# Fitting a nanobody to the strand edge of a HicB-like antitoxin

An exposed strand edge offers backbone hydrogen bonds, but only to a partner that lines up with it. On this bacterial HicB-like antitoxin domain protein, a binder must do so while also accommodating acidic side chains and a greasy patch of helix. All structures and binding outcomes here are computed predictions, not assay results.

The target: MKIKAIIHSAEEGGYWAEVPALPGCITEGDSMDEIINNLEDAIKGWLEVANQSQKLDPLSKVVEIVI

The starting nanobody: QVQLVESGGGLVQAGDSLRLSCAASGRTLSDYSMAWFRQAPGKEREFVAAILRSGRTTYYADSVRGRFTISKDNAKNTVNLRMNSLKSEDTAIYYCAAREGHHFYVNFQGLADIYWGQGTQVTVSS

The predicted pose of the binder on its target:
Amino acid sequence: MKIKAIIHSAEEGGYWAEVPALPGCITEGDSMDEIINNLEDAIKGWLEVANQSQKLDPLSKVVEIVI
Amino acid sequence: QVQLVESGGGLVQAGDSLRLSCAASGRTLSDYSMAWFRQAPGKEREFVAAILRSGRTTYYADSVRGRFTISKDNAKNTVNLRMNSLKSEDTAIYYCAAREGHHFYVNFQGLADIYWGQGTQVTVSS
Repeated sequence: MKIKAIIHSAEEGGYWAEVPALPGCITEGDSMDEIINNLEDAIKGWLEVANQSQKLDPLSKVVEIVI
Repeated sequence: QVQLVESGGGLVQAGDSLRLSCAASGRTLSDYSMAWFRQAPGKEREFVAAILRSGRTTYYADSVRGRFTISKDNAKNTVNLRMNSLKSEDTAIYYCAAREGHHFYVNFQGLADIYWGQGTQVTVSS
């Protein structure tokens, strides 16, 4: 599965990025190689945190799905 | 192990400007991405602005974009929020937040990886 990120160039050099499917997931880097590494880490971290933030109704069930 | 203390809040009139400051101790802020959040009475804490570790990458909530400016001073170990054209809806307790590294998840306030200040009150009267 692939996810799209938007990488922005800064006039002063370097890059920053956002991930439209993951609101609020932002990172930066000084080179294309660095920002791609930072994006991979940021996406994984964002998803990990999202999985921890849940409200449970007593009548609801939580299951984990492997993709 | 970083401790954050906000200052600069107060009572102002709509249209005024304020400058908030967040002083850090225990660690230098050069390795941290920083953010400001705010919480009005009876509402959830909401994201205001972020500045990533480099000090060059900034990100703003739509409600403050163009009016607020976040900056980071690694020499003074502070993060500042210049707030121009204040409105009554900007009334809130403003919290400084820090996270080590190049990432900030602006939608997840309250994570164990985030250090929080105690807050400073900003009240904007009409």

Numbering runs sequentially along each chain, without an antibody scheme. The nanobody's CDR2 loop surrounds target E28, while CDR3 follows the backbone from target T27 to P23 and reaches the helix around W46. Each mutant is built on the best design so far.

## CDR2 beside target E28

The model suggests that S54P/T57S greatly loosens binding relative to the starting design. Binder S54 and T57 both hydrogen-bond to target E28 beforehand. Proline has neither a hydroxyl nor a backbone NH to offer, which may matter, but the mutant cannot be placed reliably enough to read its contacts.

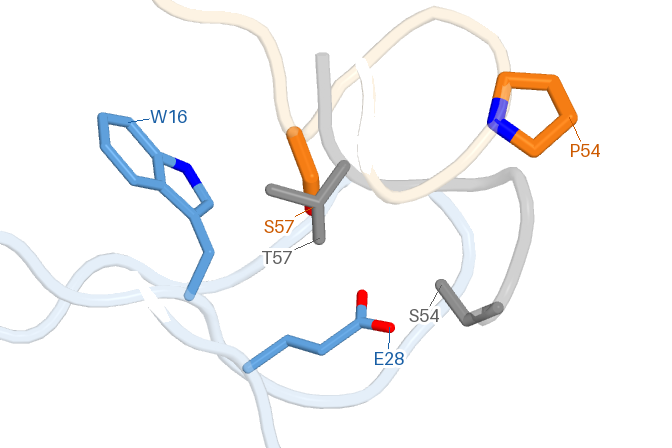
S54P/T57S near target W16 and E28, with old side chains in gray, new ones in orange and target residues in blue. Only one of the repeated predictions is pictured each time, with dashes for its possible hydrogen bonds; the text counts only contacts that most of the models share.

## CDR3 between strand and helix

For F104L/N107L, the takeaway is that predicted binding deteriorates. Binder position 104 loses its backbone hydrogen bond to target I26, and 107 trades its bond to the P23 backbone for packing against W46 and V49. Binder F108 loses those same two partners, so the new leucine may be competing for its place.

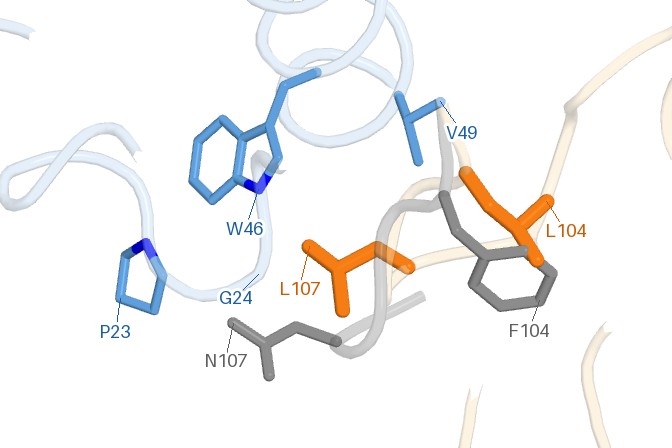
F104L/N107L with target P23, G24, W46 and V49.

Compared with the starting design, Y105E/N107R shows a loss of computed affinity. Binder Y105 lies against the target helix and bonds to the A42 backbone; glutamate bonds to W46 instead. R107 gives up target P23 for W46 and V49. Two charges probably suit this nonpolar patch poorly.

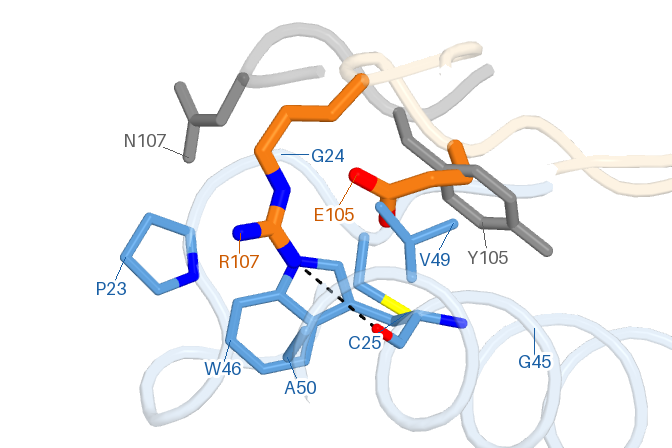
Y105E/N107R with target P23, G45, W46 and V49.

The modeled complex suggests that Y59S/F104Y loosens binding, so the starting design stays. In CDR2, the short serine hardly reaches target I26, which Y59 rests against, while Y104 keeps the backbone bond to I26. Lost packing is a plausible cause, though binder H102 and N107 also lose hydrogen bonds.

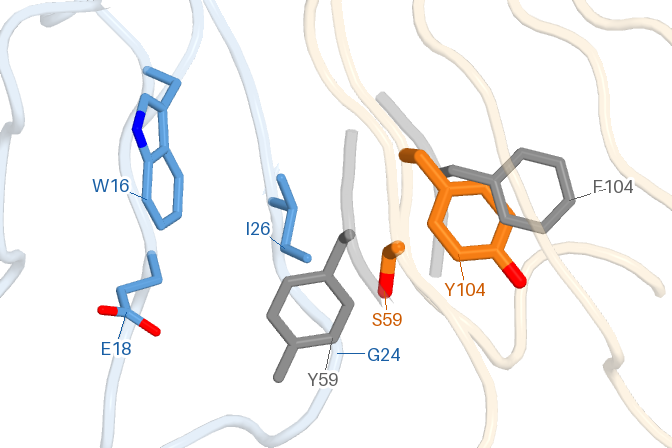
Y59S/F104Y with target W16, E18, G24 and I26.

With H103T/F104L, predicted binding improves, and both substitutions carry forward. Like histidine, T103 hydrogen-bonds to target T27 and touches A42, but it no longer presses against N38 and D41. L104 retains the backbone bond to target I26. A compact polar residue may fit better between strand and helix, though neither substitution is tested alone.

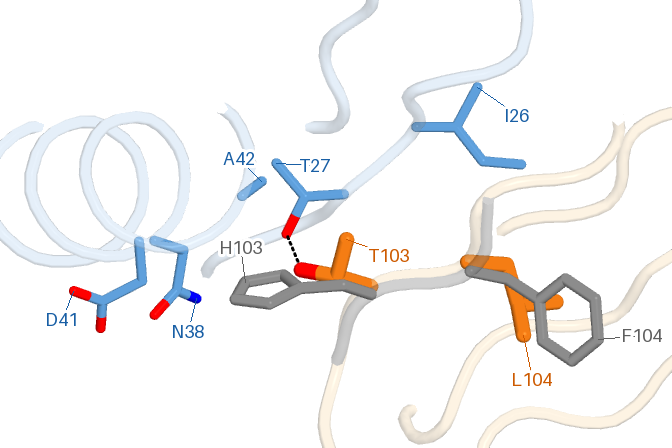
H103T/F104L with target I26, T27, N38, D41 and A42.

## The polar contacts at target E28 and P23

Against this new best design, T57H/N107M shows a loss of predicted affinity. H57 touches target W16 and I26 but lacks threonine's hydrogen bond to E28. M107 touches target P23 without asparagine's bond to its backbone. At both sites, packing seems a poor exchange for a well-placed polar group.

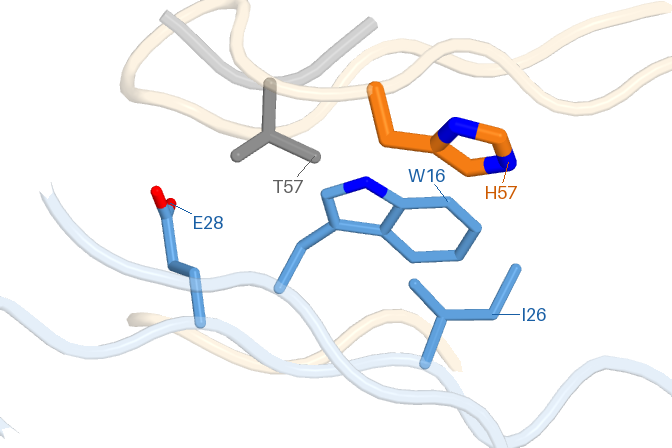
T57H with target W16, I26 and E28.

## Target G24 and the neighboring helix

Modeling suggests that V106N/L111Y loosens binding sharply. N106 stays against target G24 but loses valine's backbone bond to it, while Y111 touches V49 as leucine does. Binder Y105 and N107 also lose their bonds to the target backbone, hinting that this stretch of CDR3 is unsettled.

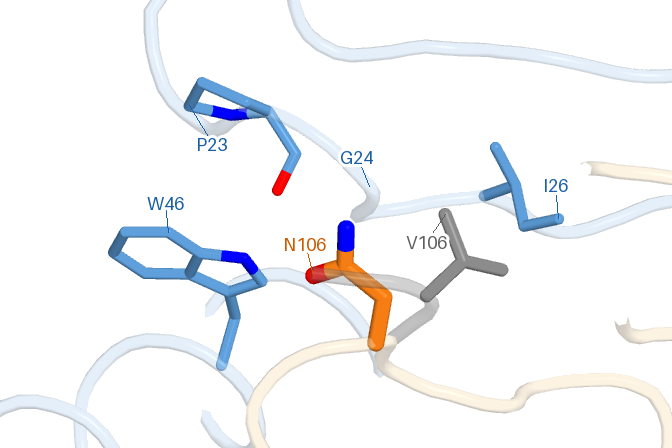
V106N with target P23, G24, I26 and W46.

The takeaway for Y105L/F108G is that computed binding deteriorates badly. L105 keeps tyrosine's packing partners but loses the hydrogen bond to target A42. Glycine removes the ring that covers target W46, V49 and A50, leaving only a glancing touch on V49. Uncovering that greasy surface is probably costly.

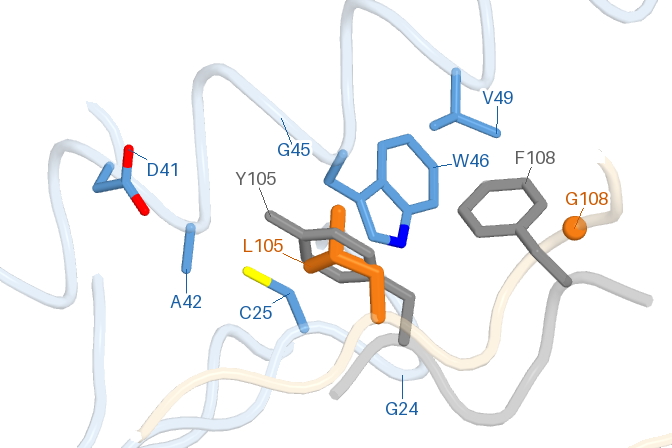
Y105L/F108G with target C25, A42, G45, W46 and V49.

Compared with the best design so far, V106I/A112P shows a gain in predicted affinity, and both substitutions are kept. I106 preserves valine's backbone bond and packing with target G24, and binder Y59 gains contact with W16. Position 112 has no lasting target contact before or after. Isoleucine may fill space better, or proline may stiffen the loop; the contacts do not settle it.

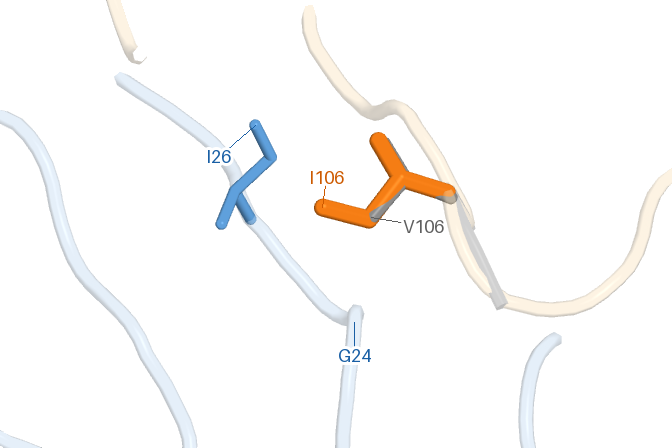
V106I with target G24 and I26.

## Around the acidic target E28

The model suggests that R53H/N107I greatly loosens binding relative to that design. Binder R53 bonds to target E28 through its backbone, and H53 also bonds to E28, but binder H102 lets go of it and engages N38. I107 touches target P23 and W46 without asparagine's hydrogen bond. Losing both polar links may explain the drop.

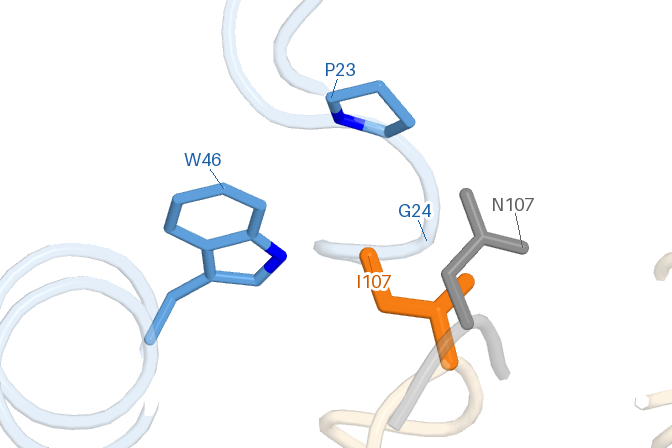
N107I with target P23, G24 and W46.

For T57D/L111D, binding is expected to deteriorate. D57 replaces a hydrogen bond to target E28 with a nearby negative charge, which should repel it. D111 still touches target V49, but offers a carboxylate where leucine provides a nonpolar match.

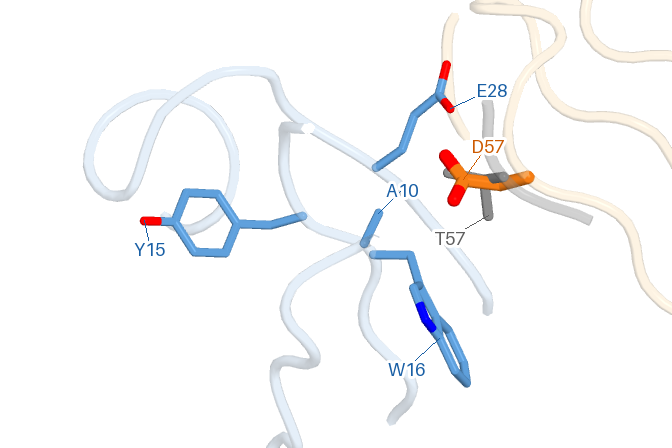
T57D with target Y15, W16 and E28.

## Along target G24 and I26

Compared with the best design so far, L104Y alone shows a gain in computed affinity and carries forward. The backbone bond to target I26 persists, although leucine's packing there is gone. Binder T57 gains packing against E28, while N107 loses it against P23 and G24. These contacts do not clearly explain the gain, but it points toward Y59S as the liability in the earlier Y59S/F104Y.

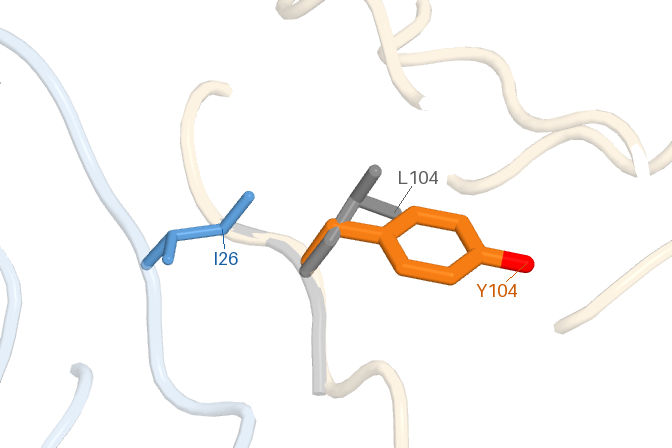
L104Y with target I26.

The modeled complex suggests that T57I/I106V greatly loosens binding versus the Y104 design. I57 is branched like threonine and still touches target W16, but has no hydroxyl for E28. V106 keeps the backbone bond to target G24 while losing contact with I26, and binder Y59 comes away from W16. Either substitution could contribute.

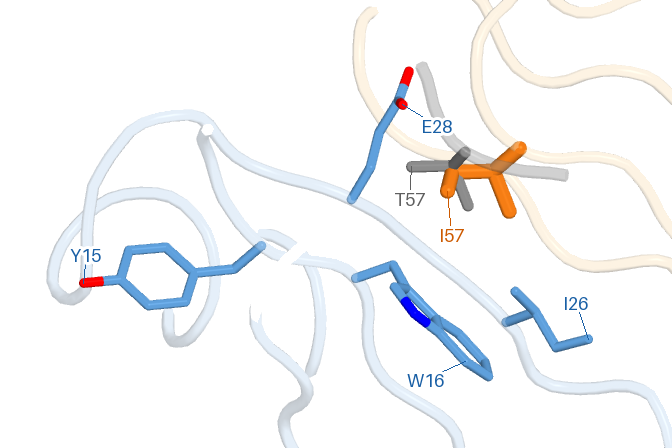
T57I with target Y15, W16, I26 and E28.

With R56S/I106F, predicted binding deteriorates steeply. Binder R56 forms a salt bridge with target D30, bonds to the G13 backbone and rests against E12; serine only grazes E12. F106 still touches target G24 and I26 but loses the backbone bond, perhaps because its ring crowds the strand edge.

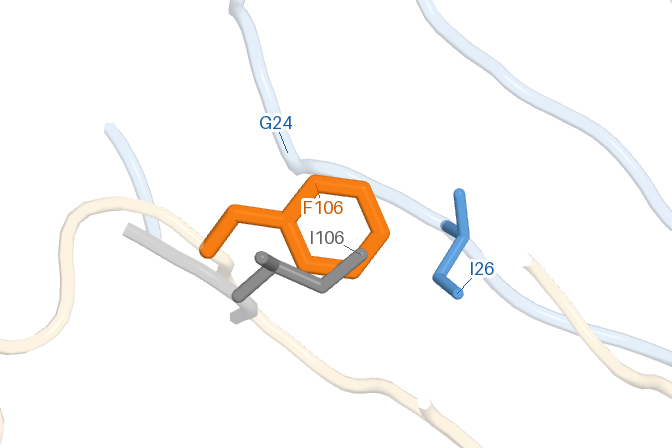
I106F with target G24 and I26.

Against the best design so far, Y104R/I106F shows a large loss of modeled affinity. R104 gains a salt bridge to target D41, but the binder shifts, and positions 104 and 106 lose their backbone bonds to I26 and G24. F106 now only skims those residues. The new charge pair apparently cannot make up for the lost alignment.

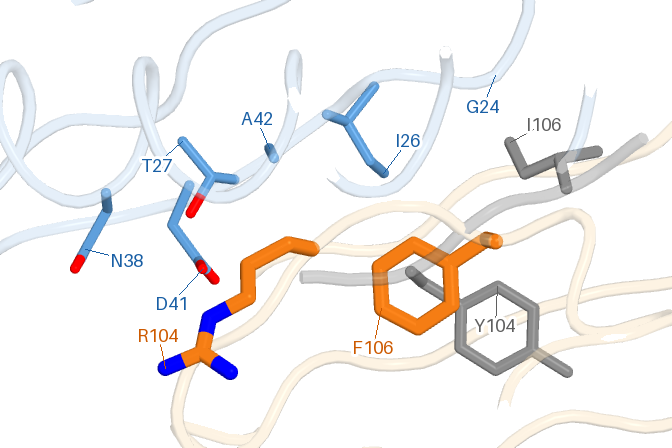
Y104R/I106F with target G24, I26, T27 and D41.

The model suggests that S54T/I106R loosens binding greatly. T54 retains serine's hydrogen bonds to target E28 and adds packing there, while R106 keeps the G24 backbone bond but loses I26. Binder H102 parts from E28, and Y59 from W16. The extra methyl group may crowd H102, or arginine may be a poor substitute for compact hydrophobic packing.

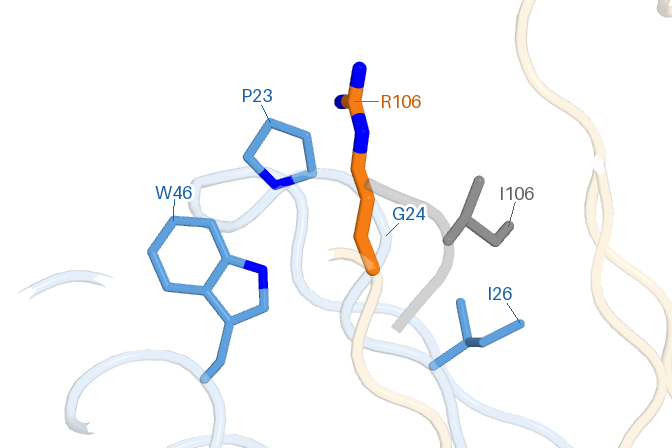
I106R with target P23, G24, I26 and W46.

## The whole interface

The best design overall carries H103T/F104Y/V106I/A112P and is predicted to bind far better than the starting nanobody.

Its sequence: QVQLVESGGGLVQAGDSLRLSCAASGRTLSDYSMAWFRQAPGKEREFVAAILRSGRTTYYADSVRGRFTISKDNAKNTVNLRMNSLKSEDTAIYYCAAREGHTYYINFQGLPDIYWGQGTQVTVSS

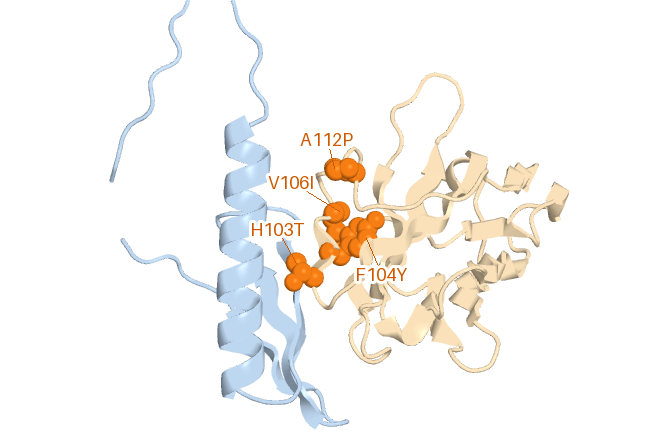
The final complex, with the target in pale blue, the binder in pale orange and side chains that differ from the start as orange spheres.

The predictions favor a CDR3 whose backbone pairs with target I26 and G24 through binder positions 104 and 106. Tyrosine beats leucine at 104. The other preferences are inferred from paired substitutions: a small hydrogen-bonding threonine at 103, and a branched, nonpolar isoleucine at 106, accompanied by proline at 112. Binder N107 supplies a polar link to the target P23 backbone, while Y105, F108 and L111 cover the helix with aromatic and aliphatic surface, the tyrosine adding hydrogen bonds.

In CDR2, the predictions favor small hydroxyl side chains at 54 and 57, which join CDR3's H102 around target E28. They also favor arginine at 56 for target D30 and an aromatic ring at 59 for W16 and I26. They argue against negative charge beside target E28, stripping the rings from the helix contact, replacing N107 with a greasy or charged residue, and putting a bulky or polar side chain at 106.